# Shaping a minibinder against a Caballeronia calidae kinase

A tryptophan, with its broad indole ring, is the most distinctive residue of this site on a serine/threonine protein kinase from Caballeronia calidae. It belongs to a helical surface of mixed hydrophobic and polar residues, next to a strand and a short loop.

The target sequence, which may be a single domain of the protein, is: MYSMGIYFLEILLEPIPGDGWTGAARFSRRDDYKRHADVPKAVFPSHIVRPTKGSAEAAIADWARGLVETSADVVEASLRLAGEA

The starting design, a 68-residue minibinder, is: SSPAEELAVELLRAMVALAKRDPEFAEGLAEYARQIIREARRKGFSEDVIREMEEEAEEIERVVRENQ

Structure prediction before any mutation:
């Protein structure tokens, strides 16, 4: 889990049979963990593929940082939707 | 429409705008859009809302094709 300002970031990796590793970025808000309720989480698939687990994680983390830096509105809208029961 | 339905449409529209501005995100956003729609169907969103969501997702898919 990475800390990115007001967000926590988790990289969810999965193997591609015969082809290496891909994954998604899961975001949550740091301040939401100060409550006792379930924390909203939003998962963004990356479509990044790399030969090793470590290289996939690094590339997806860089990609996810770009998403927050350029498009926090999309991340926040995703988290708002995730918080709807 | 419900608050969840309104948020889902709002999110997809923001995703279209992002895909058009920064096409490097378009493939991931297209997959995410499909996931959002799958969940919306499971949750019983109205057919009108689902159709609107599918139109937005198709716009993202178009960006993916244009950048291949």
């Amino acid at each position: 889990m990475y800390s990115m300002g007001i967000y926590f970031l988790e990289i969810l990796l999965e193997p591609i049979p015969g082809d290496g590793w891909t994954g998604a970025a899961r975001f949550s808000r740091r301040d939401d963990y100060k409550r006792h309720a379930d924390v909203p989480k939003a998962v963004f698939p990356s479509h990044i593929v790399r030969p090793t687990k470590g290289s996939a994680e690094a590339a997806i983390a860089d990609w996810a940082r770009g998403l927050v830096e350029t498009s926090a509105d999309v991340v926040e809208a995703s988290l708002r939707l995730a918080g709807e029961a | 429409s419900s608050p969840a339905e309104e948020l889902a449409v709002e999110l997809l529209r923001a995703m279209v705008a992002l895909a058009k501005r920064d096409p490097e995100f378009a493939e991931g956003l297209a997959e995410y859009a499909r996931q959002i729609i799958r969940e919306a169907r499971r949750k019983g969103f109205s057919e009108d809302v689902i159709r609107e969501m599918e139109e937005e997702a198709e716009e993202i898919e178009r960006v993916v094709r244009e950048n291949q």

Binder helix 1 lies along the target from Thr70 to Glu84. Helix 2 meets target Trp63 and Leu67, the stretch from Phe44 to His47, and Ser78. All structures and binding effects described here are computed predictions, not experimental observations. Each candidate carries one change to the parent, meaning the best design so far.

1. L7M replaces a helix 1 leucine that rests against target Arg80, Leu81 and Glu84. The change is expected to reduce affinity greatly. Methionine reaches the same residues, so the contacts do not explain the loss, although a flexible, unbranched chain may fit less snugly than leucine. The starting design remains the parent.

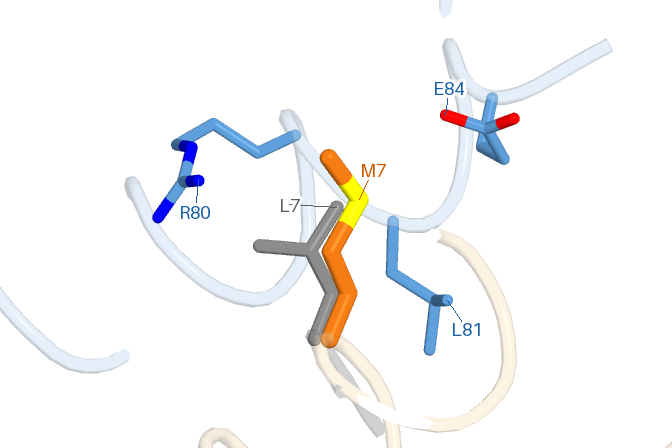
L7M is shown with target Arg80, Leu81 and Glu84, with the old side chain in gray, the new one in orange and target residues in blue. The close-ups each come from a single predicted structure, whose polar contacts are dashed; the description keeps to bonds found in a majority of the models.

2. Farther along helix 1, L18F puts an aromatic ring in place of a leucine that touches target Ser71 and Val74. Predicted binding is sharply reduced, and the change is dropped. The model finds no reliable bound arrangement, possibly because the rigid ring needs more room than this surface allows.

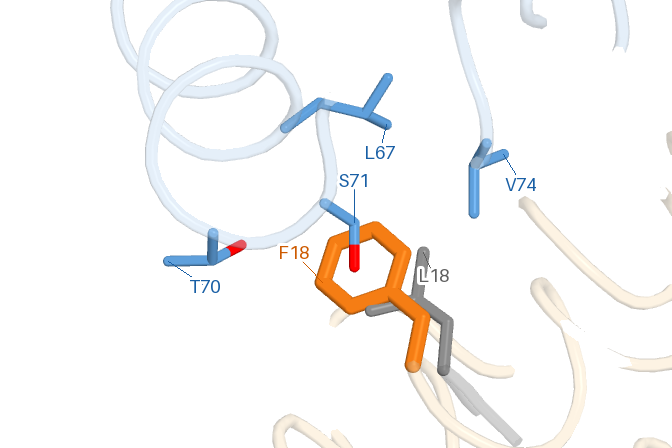
L18F is shown beside target Leu67, Thr70, Ser71 and Val74.

3. L18H exchanges the same leucine, on target Ser71 and Val74, for a polar ring. This is predicted to diminish binding severely, and the geometry of the complex is again uncertain. Both rings fare poorly despite their different polarity, which suggests that the position favors an aliphatic shape. Binder Leu18 stays.

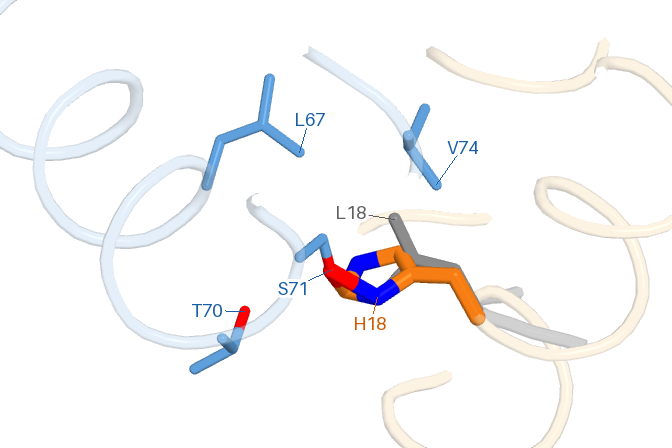
L18H appears with target Leu67, Thr70, Ser71 and Val74.

4. In helix 2, E31D shortens a glutamate that lies against target Pro45 and His47. The change is expected to reduce affinity substantially and is not kept. No dependable pose emerges. Because the charge is preserved, the likely causes are aspartate's shorter reach or its weaker tendency to form a helix.

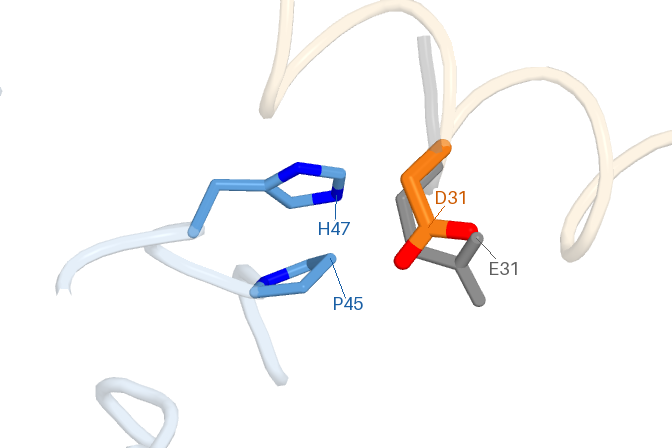
E31D is shown next to target Pro45 and His47.

5. A8F enlarges a helix 1 alanine whose methyl group meets target Leu81. Predicted binding is greatly reduced, and the binder can no longer be placed with confidence. Where alanine already touches the target, a phenyl ring may hold the two surfaces apart. The parent is retained.

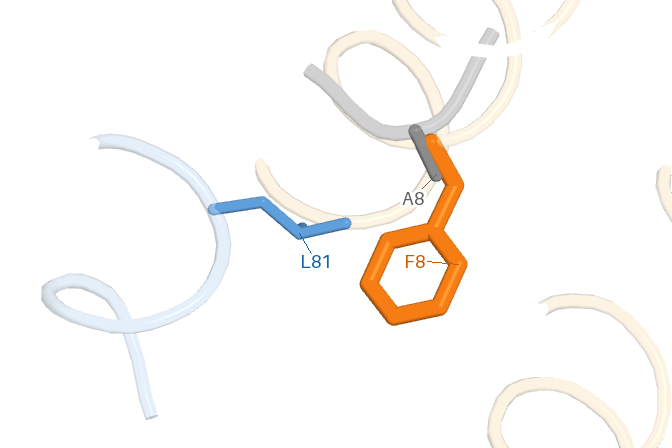
A8F is drawn with target Leu81.

6. R21F replaces an arginine at the end of helix 1 that hydrogen bonds to target Ser71 and the backbone of Thr70. The change is predicted to diminish binding strongly and is discarded. There is no trustworthy structure to inspect, but a phenylalanine side chain cannot make either hydrogen bond, which plausibly accounts for the loss.

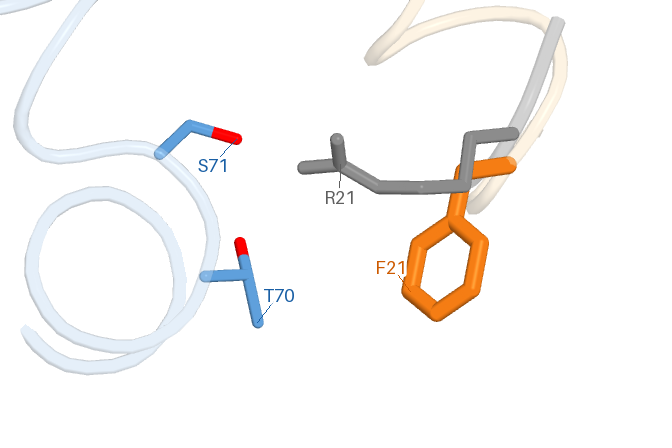
R21F is shown with target Thr70 and Ser71.

7. A8S adds a hydroxyl to the binder alanine that contacts target Leu81. This is expected to reduce affinity markedly, and the bound pose is unresolved. A hydroxyl may be costly to bury against leucine, and serine favors helices less than alanine does. Taken with A8F, the result suggests a need for a side chain both small and nonpolar, so Ala8 remains.

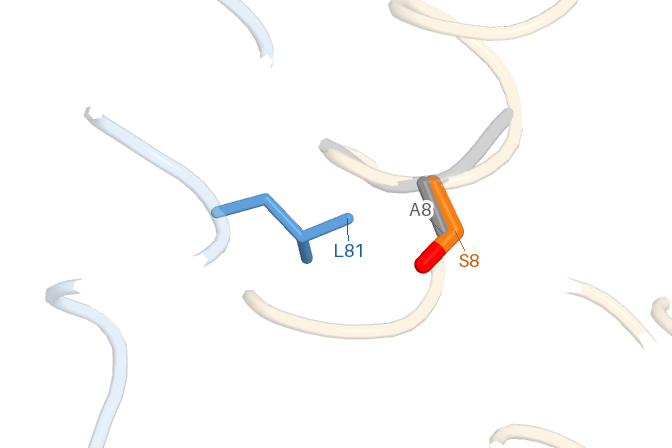
A8S appears beside target Leu81.

8. G28S gives a side chain to a helix 2 glycine that only grazes target Pro45, Ser46 and His47. Predicted binding is improved. Binder Ser28 hydrogen bonds to the backbone of target Pro45 and Ser46 and rests against Trp63, while binder Met15 gains contact with target Val74. Serine probably fills a small gap and supplies a partner for backbone polar groups, and replacing glycine may also steady the helix. This candidate becomes the parent.

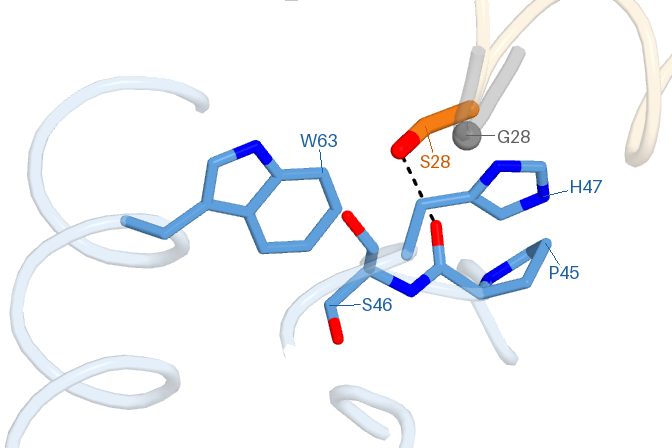
G28S is shown among target Pro45, Ser46, His47 and Trp63.

9. Y32L replaces a helix 2 tyrosine that lies against target Phe44, Pro45 and Ser78 and hydrogen bonds to that serine. Relative to the new parent, the change is predicted to diminish binding greatly. Leucine keeps only the Phe44 contact. Elsewhere, binder Met15 parts from target Val74, and binder Phe25 from target Gly66. The smaller side chain seems unable to span the target's strand and helix, and the change is dropped.

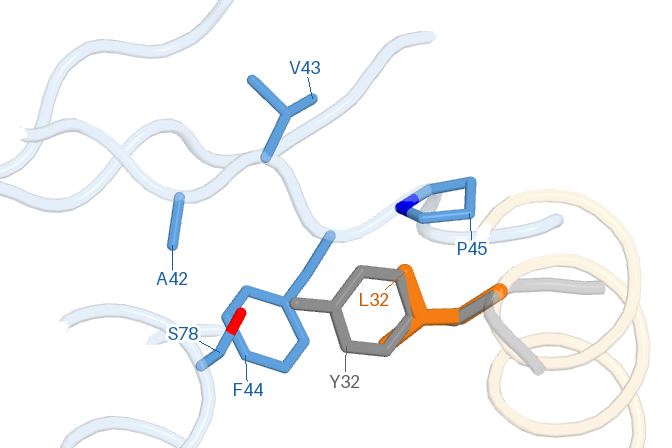
Y32L is drawn with target Ala42, Val43, Phe44, Pro45 and Ser78.

10. Near the start of helix 1, A4Y substitutes tyrosine for an alanine touching target Glu84. Predicted binding is reduced, so the parent stands. The ring adds contact with target Leu81, but binder Leu7 loses target Glu84, binder Glu10 loses its salt bridge to target Arg80, and binder Phe25 loses target Gly66. Accommodating a bulky ring here may shift the binder across the site.

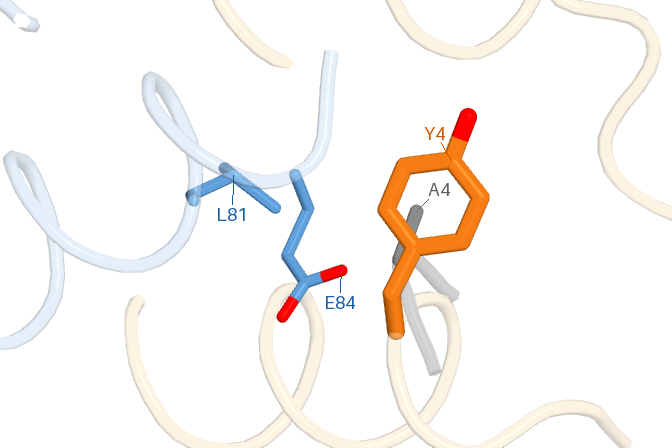
A4Y is shown with target Leu81 and Glu84.

11. M15K introduces a positive charge in helix 1, where methionine contacts target Val74. The change is expected to reduce affinity steeply and yields no convincing pose. Lysine resembles methionine in length, but its charged tip would probably have to shed water in largely nonpolar surroundings. Binder Met15 is kept.

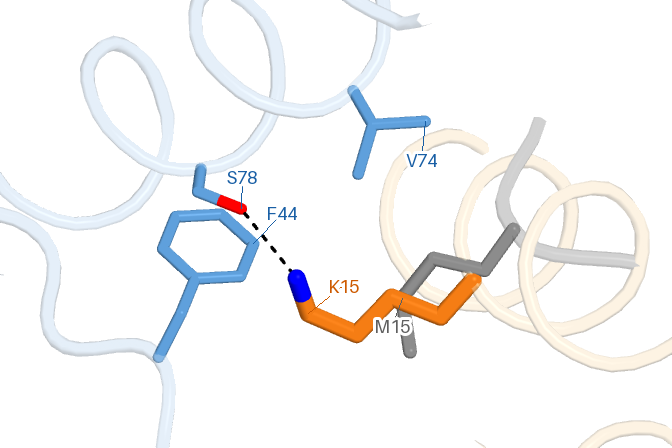
M15K appears with target Phe44, Val74 and Ser78.

12. Y32F removes the hydroxyl from the binder tyrosine that touches target Phe44 and Pro45 and hydrogen bonds to Ser78. This is predicted to diminish binding, though less than Y32L does. Phenylalanine still reaches Phe44 and Ser78, but the hydrogen bond and the Pro45 contact disappear. The two substitutions together suggest that ring and hydroxyl each contribute, and Tyr32 stays.

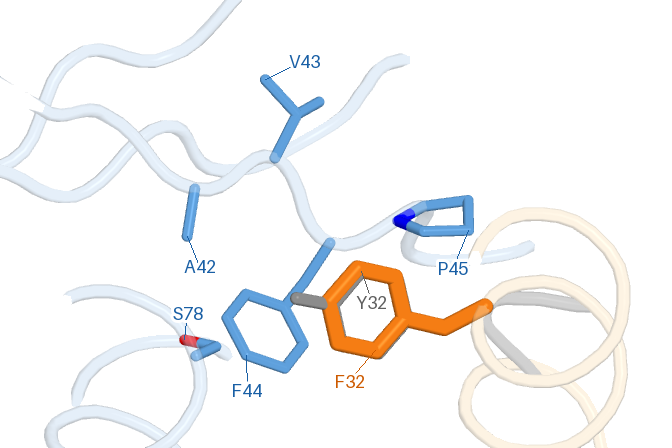
Y32F is shown beside target Ala42, Val43, Phe44, Pro45 and Ser78.

13. A14L extends a helix 1 alanine that scarcely reaches target Asp73 and Val74. The change is expected to enhance affinity. Leucine settles against Asp73, probably covering surface that alanine leaves open. The salt bridge from binder Glu10 to target Arg80 is lost, as is the contact of binder Phe25 with target Gly66, so neither appears essential. This candidate, carrying G28S and A14L, becomes the parent.

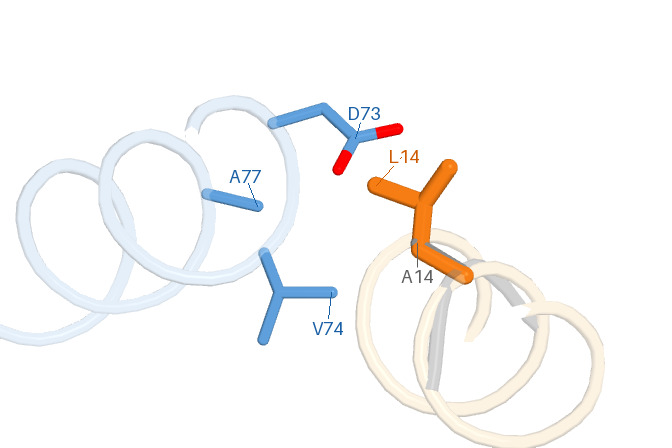
A14L is drawn with target Asp73, Val74 and Ala77.

14. A4Q places a flexible polar side chain where binder Ala4 meets target Glu84. Predicted binding is essentially unchanged. Glutamine keeps the Glu84 contact, while binder Leu7 loses its own contact with that residue. At this edge of the interface, the extra atoms may point mostly into solvent. The change is not carried forward.

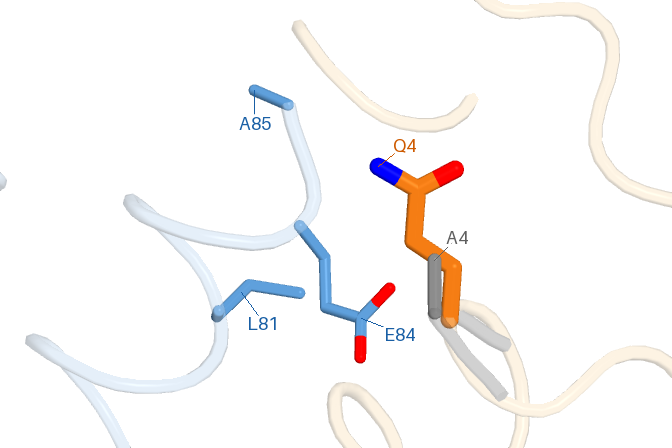
A4Q is shown near target Leu81, Glu84 and Ala85.

15. A4K swaps the same alanine, next to target Glu84, for a positively charged lysine. Affinity is expected to stay about the same, and the parent is retained. Lysine touches Glu84 and hydrogen bonds to the backbone of target Ala85, but forms no salt bridge. A hydrogen bond at the end of the target chain probably gains little, because water competes for both partners.

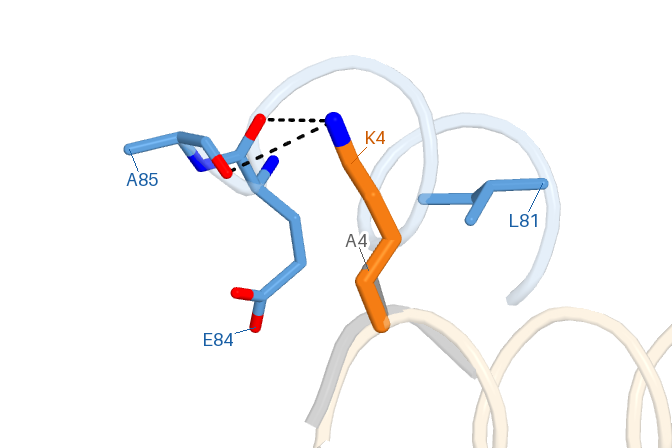
A4K appears with target Leu81, Glu84 and Ala85.

16. In the loop between the binder's first two helices, D22Y replaces an aspartate that lightly brushes target Thr70. Predicted binding holds roughly level. Tyrosine lies against Thr70, but binder Arg21 loses its hydrogen bonds to target Ser71 and the Thr70 backbone. The gain and loss may cancel, and the change is not adopted.

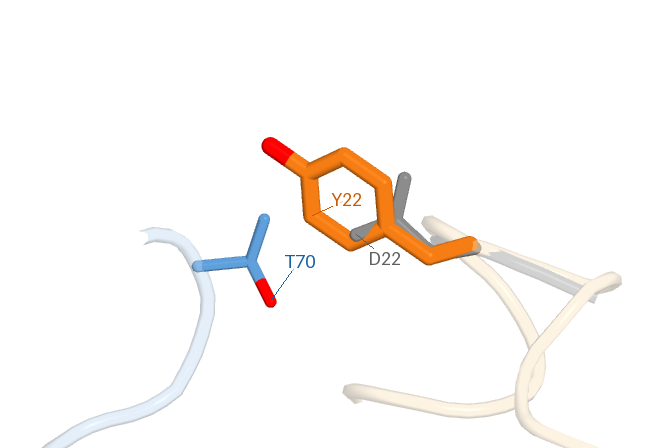
D22Y is shown beside target Thr70.

The best design is candidate 13, which combines G28S and A14L and has greatly improved predicted binding over the start, with a confidently modelled interface.

Its sequence is: SSPAEELAVELLRLMVALAKRDPEFAESLAEYARQIIREARRKGFSEDVIREMEEEAEEIERVVRENQ

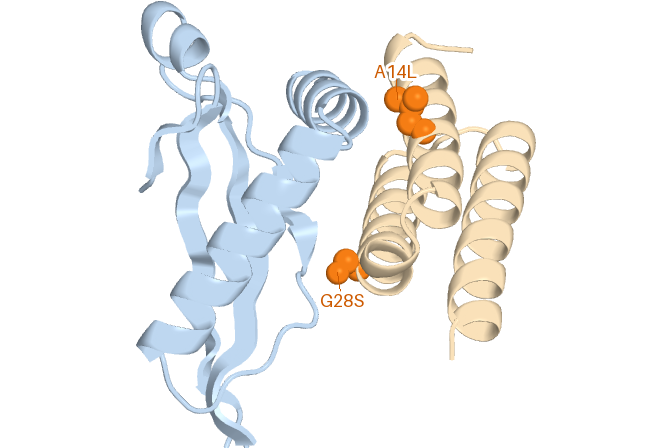
The final complex is shown with the target in pale blue, the binder in pale orange and the side chains introduced by A14L and G28S as orange spheres.

Against this target, the predictions favor a nonpolar stripe along binder helix 1. Leu7 and Ala8 meet target Leu81, Leu11 covers target Val74, Ala77 and Ser78, Leu14 reaches target Asp73, and Leu18 sits on target Ser71 and Val74. Binder Arg21 ends the stripe with hydrogen bonds to target Thr70 and Ser71.

On helix 2, they favor a small hydrogen-bonding serine at position 28, facing the backbone of target Pro45 and Ser46. Position 31 suits a glutamate that reaches target His47, and position 32 a tyrosine that links target Phe44 and Ser78. Binder Phe25 covers target Trp63 and Leu67, although, like Leu11, it is not varied here.

The predictions disfavor methionine at binder position 7, bulk or polarity at 8, lysine at 15, rings at 18, phenylalanine at 21, a shorter acid at 31, and loss of the ring or hydroxyl at 32. Position 4 tolerates flexible polar residues without benefit but fares worse with tyrosine. The predicted gains come from modestly enlarging small helical residues that almost reach the target, while leaving the well-fitted side chains in place.